Mutating a minibinder against a DUF4440 protein

The target is a DUF4440 domain-containing protein from Actinomycetota, and the sequence used may be just one domain of it.

Target sequence: MALIDDLLELERGFWASAGTTSYYETHMSDNGLCVFSFGHLDKEGTKAGVESAGPWTHFDFNDIQVHVLDDHAATISYRADADRDGKPYRAMVTSVYSRATGKWQLVVHQQTELAET

The binder is a 63-residue miniprotein. Starting sequence: MSRAEEVIEGFLRFAEIMAIDFDNLDKLYAIFEDMWEAQGLEDEEELEEAFEEMLEKYKELNQ

Co-folded model of the target and the binder:
């Protein structure tokens, strides 16, 4: 299985997790961090946020790039094009993954919201 | 803008993006406190006041 397919499957799982914490429990590193323009959340804060979040009606990832850093670390970047009940959200995303524990886990996830033109 | 105001505005933007359910204030407070601490803010009375200000602002935006 290609690395890009593995990382995309994980990213789609995170984006589909609204309302529950189990995906983050399993796939986010204990020292992981989610970063936004307005701040950052550690694993417990991210789980609290996703538990309280509403689901995306639709999301799609475009312009996907993977960079291999070493045998145990890689990044994936993409543009997210998402919608919740007719309200669009677009962001440039980079996620950093490590498999030092034996499986890929999210270490850093950053979203940079795209400004209106 | 002060760091406290940045946390309030950042939380409100986060809540808009994520469509956060405001039914469980204890969970909201935990998220807000995490952002508060990430800005290097340590005063608990200021935290509680800022959280209440955020809630009032949320109500104004959703009238």
């Amino acid at each position: 299985m290609a690395l890009i397919d593995d990382l995309l499957e994980l990213e789609r799982g995170f984006w589909a997790s609204a309302g529950t914490t189990s995906y983050y429990e399993t796939h986010m590193s204990d020292n992981g961090l989610c970063v936004f323009s307005f701040g950052h959340l550690d694993k417990e804060g991210t789980k609290a946020g996703v538990e309280s979040a509403g689901p995306w009606t639709h999301f799609d990832f475009n312009d996907i790039q993977v960079h291999v850093l070493d045998d145990h670390a890689a990044t994936i970047s993409y543009r997210a094009d998402a919608d919740r009940d007719g309200k669009p959200y677009r962001a440039m995303v980079t996620s950093v993954y490590s498999r030092a524990t034996g499986k890929w886990q999210l270490v850093v996830h950053q979203q940079t919201e795209l400004a209106e033109t | 803008m002060s760091r406290a105001e940045e946390v309030i505005e950042g939380f409100l933007r986060f809540a808009e993006i994520m469509a956060i359910d405001f039914d469980n204030l204890d969970k909201l407070y935990a998220i807000f406190e995490d952002m508060w601490e990430a800005q290097g803010l340590e005063d608990e009375e200021e935290l509680e006041e800022a959280f209440e200000e955020m809630l009032e602002k949320y109500k104004e935006l959703n009238q």

The site on the target includes a helical stretch from Glu44 to Ser52, loop residues such as Phe38, Asp42, Gly54 and Trp56, and strand residues such as Phe36, Leu41, Arg84 and Lys87. All structures and binding outcomes here are computed, not measured.

Each candidate mutates the baseline, meaning the best binder so far. The first baseline is the starting design, which cannot be placed on the target with confidence.

Candidate 1. Under A19G and A30V, predicted binding is far better. The binder now settles into a defined position. Its Gly19, in a loop, forms a backbone-to-backbone hydrogen bond with the target's Gly54, while Val30, in its second helix, rests against the target's Ala48. Glycine may let the loop approach closely, and valine offers more nonpolar surface than alanine, but their contributions cannot be separated. Both mutations enter the baseline.

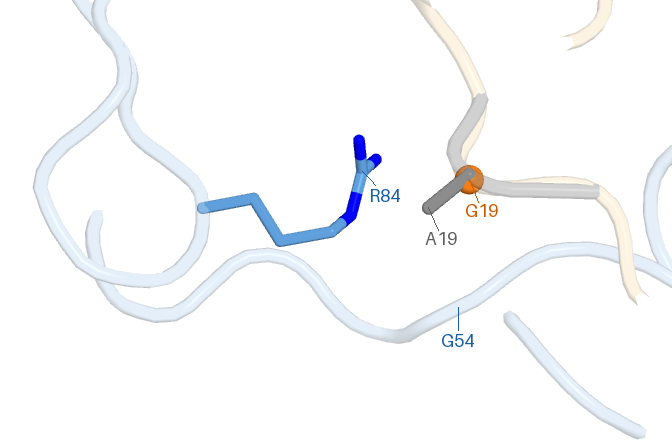
A19G near the target's Gly54 and Arg84, with the old side chain gray, the new one orange and target residues blue. In every panel, a dashed line is a polar contact in that particular model; some don't hold up in repeat predictions, and the text doesn't count them.

Candidate 2. The mutation is M18F. Predicted verdict: a gain. In the binder's first helix, Met18 lies against the target's Ala53, whereas Phe18 reaches the target's Phe36 and Trp56. The backbone bond to the target's Gly54 stays and one to Arg84 goes, as do contacts from the binder's Phe14 to the target's Phe36 and Ile20 to Gly49. Fitting a ring against two aromatic side chains probably outweighs these losses. M18F is carried forward.

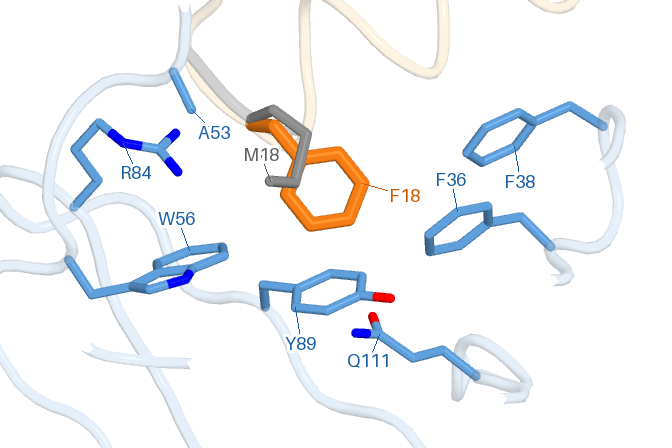
M18F with the target's Phe36, Ala53, Trp56 and Arg84.

Candidate 3. In the D34S variant, the modelled interaction with the target is weakened. The binder's Asp34, in the second helix, touches the target's Leu41 and Gly45 and hydrogen-bonds to the backbone of Asp42 and Gly45, despite Asp42's nearby negative charge. Ser34 bonds only to Asp42, and the binder's Ile31 also loses Leu41. Aspartate's reach and backbone bonds seem to be worth more than relief from charge repulsion, and Asp34 stays.

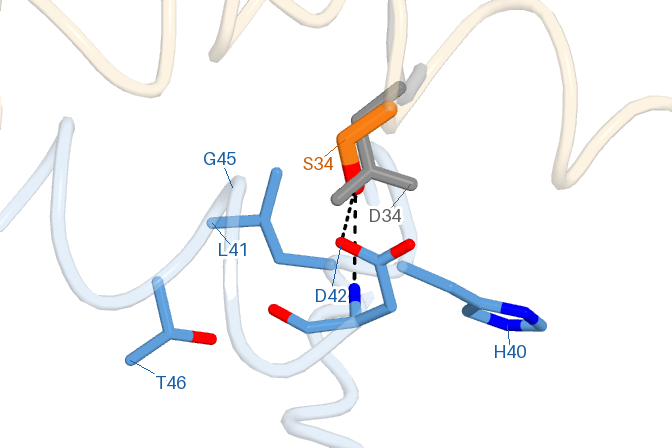
D34S with the target's Leu41, Asp42 and Gly45.

Candidate 4. With D21L, the binder likely ranks alongside the baseline. Either residue at this loop position makes the same backbone-to-backbone hydrogen bond with the target's Ser52. That bond needs no particular side chain, which may explain why trading a charge for a hydrocarbon matters so little. The baseline is unchanged.

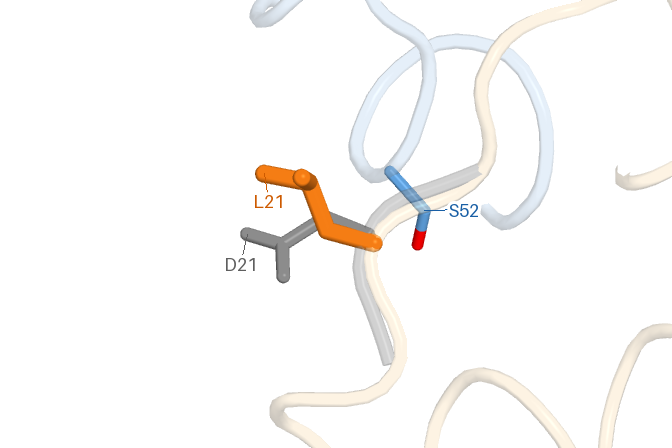
D21L beside the target's Ser52.

Candidate 5. The binder with F18M and A38K is expected to bind far less avidly than the baseline. Met18 gives up the target's Phe36 and Trp56 for Val50 and Ala53. In the second helix, Ala38's packing against the target's His40 gives way to a hydrogen bond from Lys38 to that residue's backbone. The binder's Val30 also loses the target's Ala48. Removing the ring probably hurts, as candidate 2 suggests, though lysine may add to the cost. Neither mutation is kept.

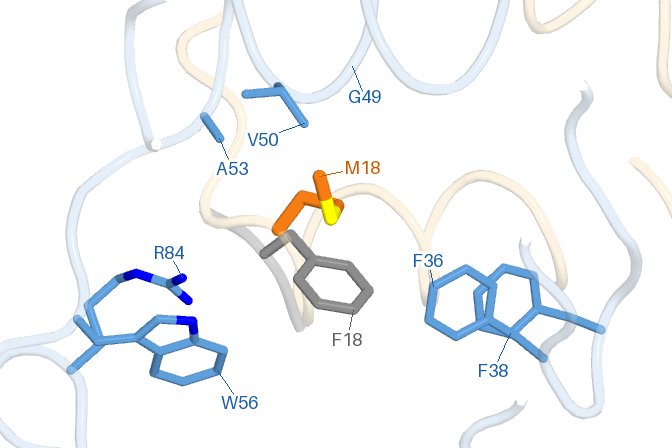
F18M with the target's Phe36, Val50, Ala53 and Trp56.

Candidate 6. The E16M and M35R variant is built from the baseline, and is predicted to be much the weaker binder. Glu16, in the first helix, forms a salt bridge with the target's Lys87, which neutral Met16 cannot do; it makes a backbone bond to Arg84 instead. Met35, in the second helix, lies against the target's Phe38 and Leu41, but Arg35 keeps only Phe38. The binder's Phe18 also moves off Trp56. Both the lost ion pair and a charge beside nonpolar residues could be responsible, and the pair is dropped.

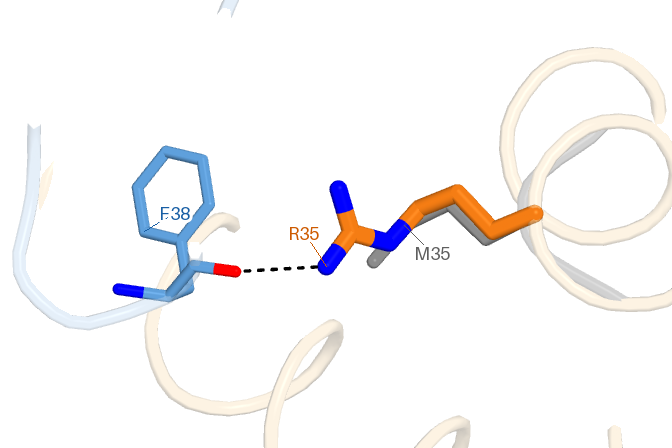
M35R near the target's Phe38, with the old binder laid onto the new pose.

Candidate 7. Under F18Q and M35Y, computed binding is far worse. Gln18 retains the backbone bond to the target's Gly54 but loses Phe36 and Trp56. Tyr35 still touches the target's Leu41, and trades packing against Phe38 for a hydrogen bond to its backbone. The salt bridge from the binder's Lys27 to the target's Glu51 also disappears. New polar contacts apparently fail to replace the nonpolar fit, and the baseline stands.

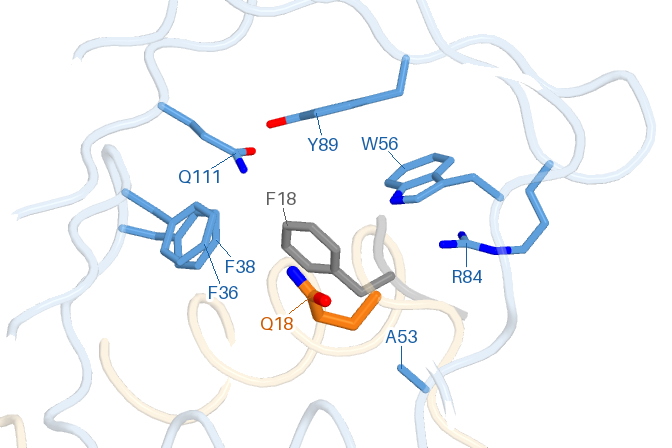
F18Q with the target's Phe36, Trp56 and Arg84.

Candidate 8. The mutations are F14Y and D34T. Predicted verdict: a large loss. Phe14, in the first helix, sits against the target's Phe38, Leu41 and Gly49; Tyr14 keeps these and adds Phe36. Thr34 touches only Leu41, without aspartate's bonds to the backbone of the target's Asp42 and Gly45. Those missing bonds are the likelier cause, although this pair alone cannot settle it. Both mutations are set aside.

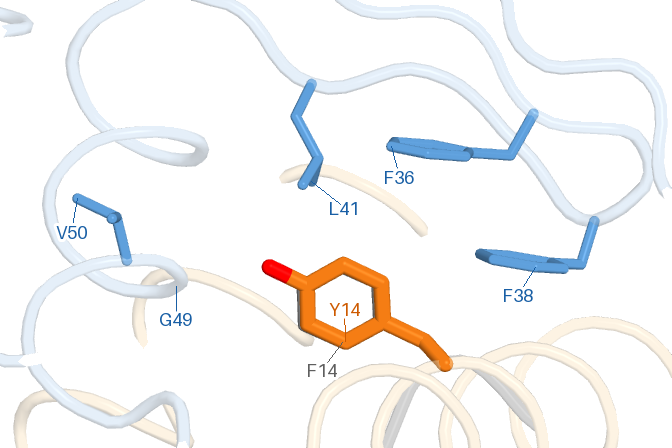
F14Y with the target's Phe36, Phe38, Leu41 and Gly49.

Candidate 9. In the G19R and D34I variant, the predicted interaction is greatly weakened. The binder no longer has a reliable placement, so there are no new contacts to read. Arginine adds bulk where the loop meets the target's Gly54, and isoleucine's side chain cannot make Asp34's hydrogen bonds. Either could be disruptive, and neither is retained.

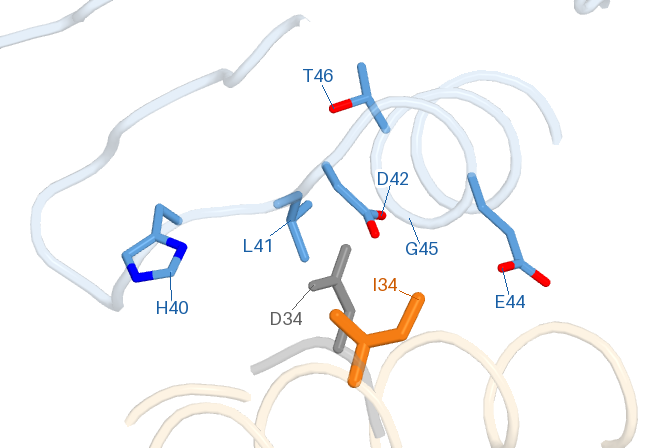
D34I with the target's Leu41, Asp42 and Gly45.

Candidate 10. With D21Y and D34R, the binder likely ranks below the baseline. Tyr21 keeps the bond to the target's Ser52 and adds contact with Ala53 and Gly54. Arg34 forms a salt bridge with the target's Asp42 and lies along Glu44 and Gly45, but lacks aspartate's backbone bonds. Meanwhile the binder's Phe14 loses the target's Leu41 and Gly49. The attractive charge pairing seems not to make up for these losses, so the baseline remains.

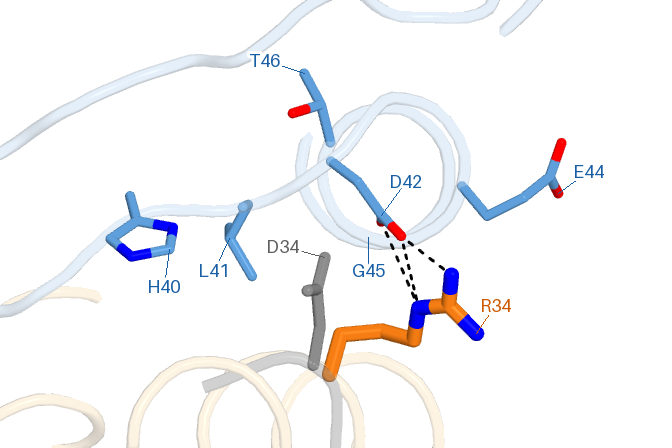
D34R with the target's Asp42, Glu44 and Gly45.

Candidate 11. The binder with E16K and I20N is expected to bind far less avidly than the baseline. Its position on the target becomes uncertain. Lys16 reverses the charge that pairs with the target's Lys87, and Asn20 makes polar a loop side chain that rests on the target's Ser52 and Ala53. Repulsion and lost packing are both plausible causes. The pair is discarded.

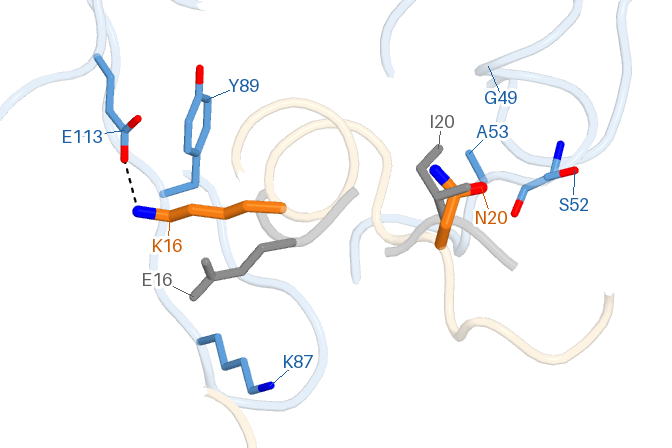
E16K and I20N with the target's Ser52, Ala53 and Lys87.

Candidate 12. The D21N and K27I variant is built from the baseline, and is predicted to be the stronger binder. Asn21 keeps the backbone-to-backbone bond with the target's Ser52 and adds a hydrogen bond to that same backbone. In the second helix, Ile27 gives up lysine's salt bridge to the target's Glu51, but still touches that residue and also reaches Ala48. The added bond, the wider nonpolar contact or both may explain the gain. The two mutations join the baseline.

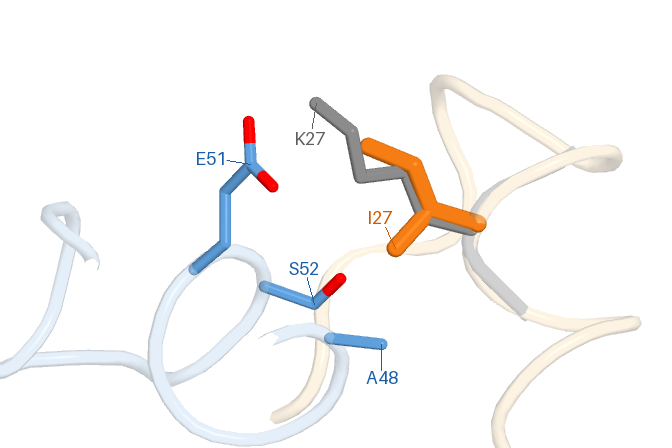
K27I with the target's Ala48, Glu51 and Ser52.

Candidate 13. Under D34N and M35H, modelled binding is far worse. The binder shifts on the target. Asn34 only grazes the target's Ala48, with none of aspartate's backbone bonds, and His35 keeps Phe38 but loses Leu41. The binder's Phe18 also parts from the target's Trp56. Asparagine resembles aspartate in shape, so the charge may matter for holding backbone NH groups, but histidine could equally drive the shift. Neither mutation is adopted.

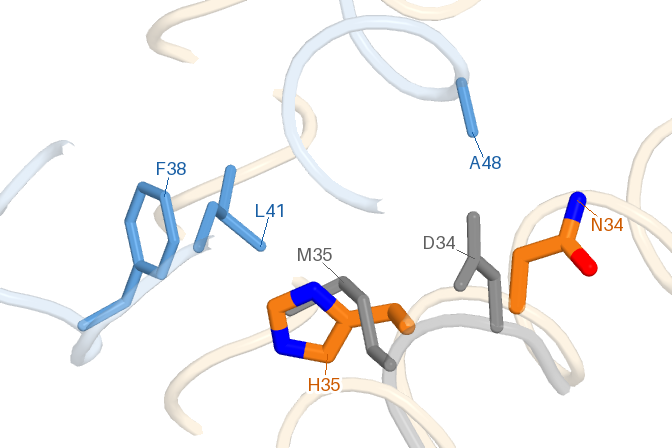
D34N and M35H with the target's Phe38, Leu41 and Ala48, the old binder laid onto the new pose.

Candidate 14. The mutation is F14Y, on its own. Predicted verdict: neutral. Tyr14 preserves the contacts with the target's Phe38, Leu41 and Gly49 and adds Phe36, to no evident benefit. The site seems to accept either ring. This points to D34T as the main problem in candidate 8, although the baseline has since changed. Phe14 stays.

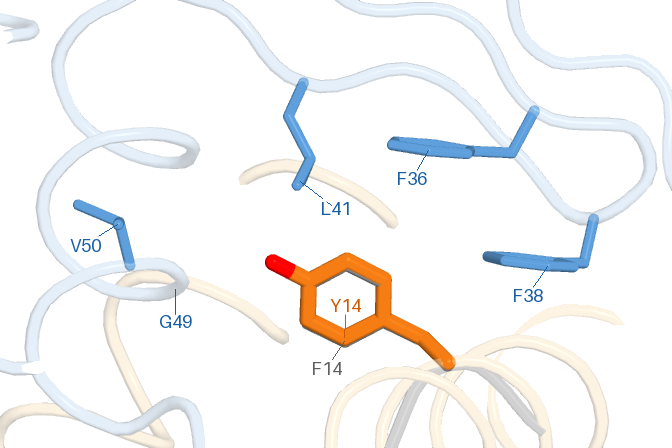
F14Y with the target's Phe36, Phe38, Leu41 and Gly49.

Candidate 15. In the F14Y and A38L variant, the predicted interaction is preserved at about the same strength. Tyr14 touches the same target residues as phenylalanine. Leu38 extends alanine's contact with the target's His40 to Leu41 and Asp42. The contacts do not explain why this wider reach brings no gain, and the baseline is kept.

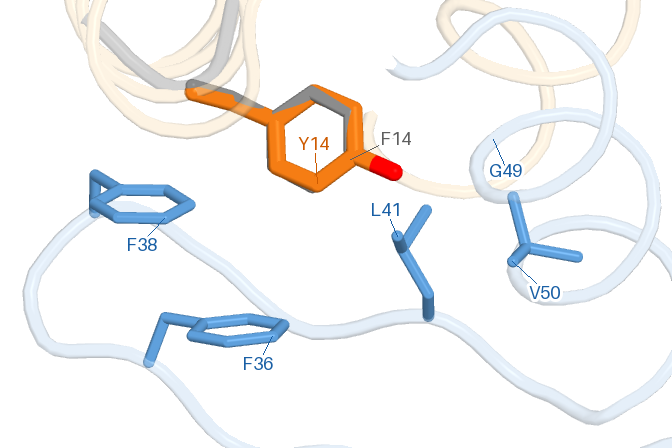
F14Y with the target's Phe38, Leu41 and Gly49.

Candidate 16. With F14R and I31V, the binder likely ranks far below the baseline. Arg14 holds on to the target's Phe38 but loses Leu41 and Gly49. In the second helix, Val31 keeps isoleucine's contacts with the target's Leu41 and Ala48 but falls short of Gly49. Both mutations uncover Gly49, a flat spot on the target's helix that probably needs bulky nonpolar partners. Neither goes forward.

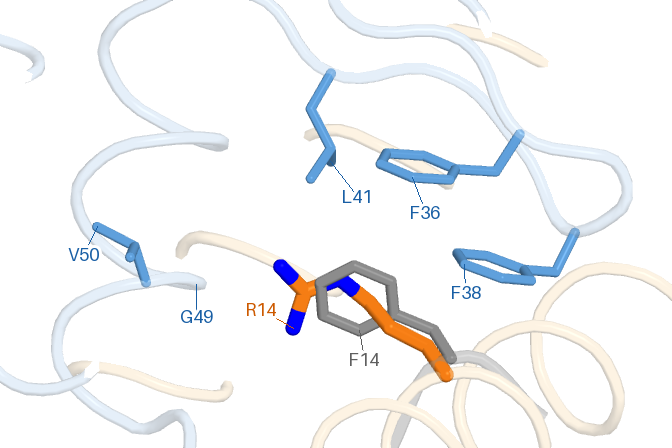
F14R with the target's Phe38, Leu41 and Gly49.

Candidate 17. The binder with G19A and N21T is expected to bind far less avidly than the baseline. Ala19 keeps the bond to the target's Gly54 and now touches Arg84, while Thr21 reproduces asparagine's bonds to Ser52. The binder's Phe18 loses a backbone bond to Arg84 that is present in the current baseline. These small changes hardly explain so large a drop. Alanine's methyl group may crowd the loop, which would fit candidates 1 and 9, but threonine may contribute too. The pair is rejected.

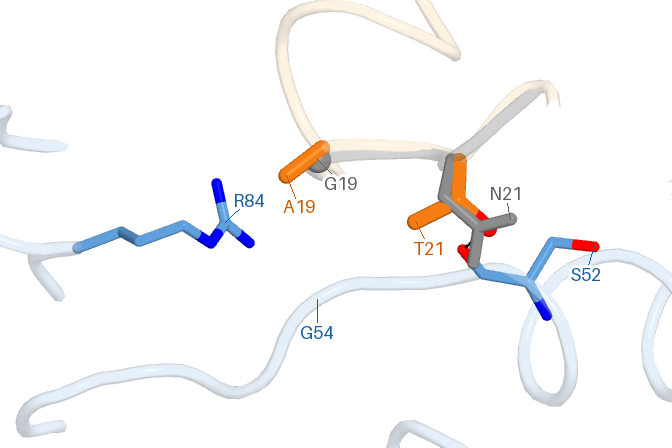
G19A and N21T with the target's Ser52, Gly54 and Arg84.

The best design overall is candidate 12, which carries M18F, A19G, D21N, K27I and A30V. It is predicted to bind far better than the starting design, with a confidently modelled interface.

Final sequence: MSRAEEVIEGFLRFAEIFGINFDNLDILYVIFEDMWEAQGLEDEEELEEAFEEMLEKYKELNQ

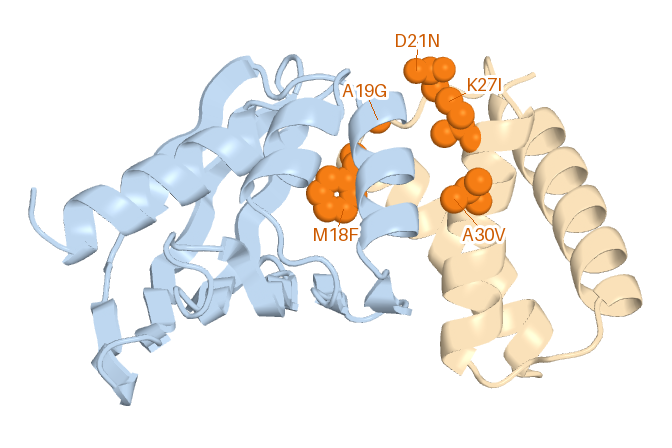
The final complex, with the target pale blue, the binder pale orange and the side chains that differ from the start as orange spheres.

The predictions favor a binder that covers this target's nonpolar surface and hydrogen-bonds to its exposed backbone. In the binder's first helix, that means phenylalanine at 18 against the target's Phe36 and Trp56, and phenylalanine or tyrosine at 14 against Phe38, Leu41 and Gly49. In the second helix, the nonpolar Ile27, Val30, Ile31 and Met35 together cover the target's Ala48, Gly49, Leu41 and Phe38, while position 38 accepts alanine or leucine.

In the binder's loop, the predictions favor glycine at 19 beside the target's Gly54, isoleucine at 20 against Ser52 and Ala53, and asparagine at 21, though leucine there does as well as aspartate. They also favor aspartate at 34 for the backbone of the target's Asp42 and Gly45, and glutamate at 16 opposite Lys87.

The changes to avoid are replacing Asp34, even to relieve its apparent charge clash, removing the ring at 14 or 18, enlarging Gly19, reversing the charge at 16, and putting polar residues at 20 or 35. The evidence is firmest at 18 and 34, where single mutations alter predicted binding; the other warnings rest on paired mutations.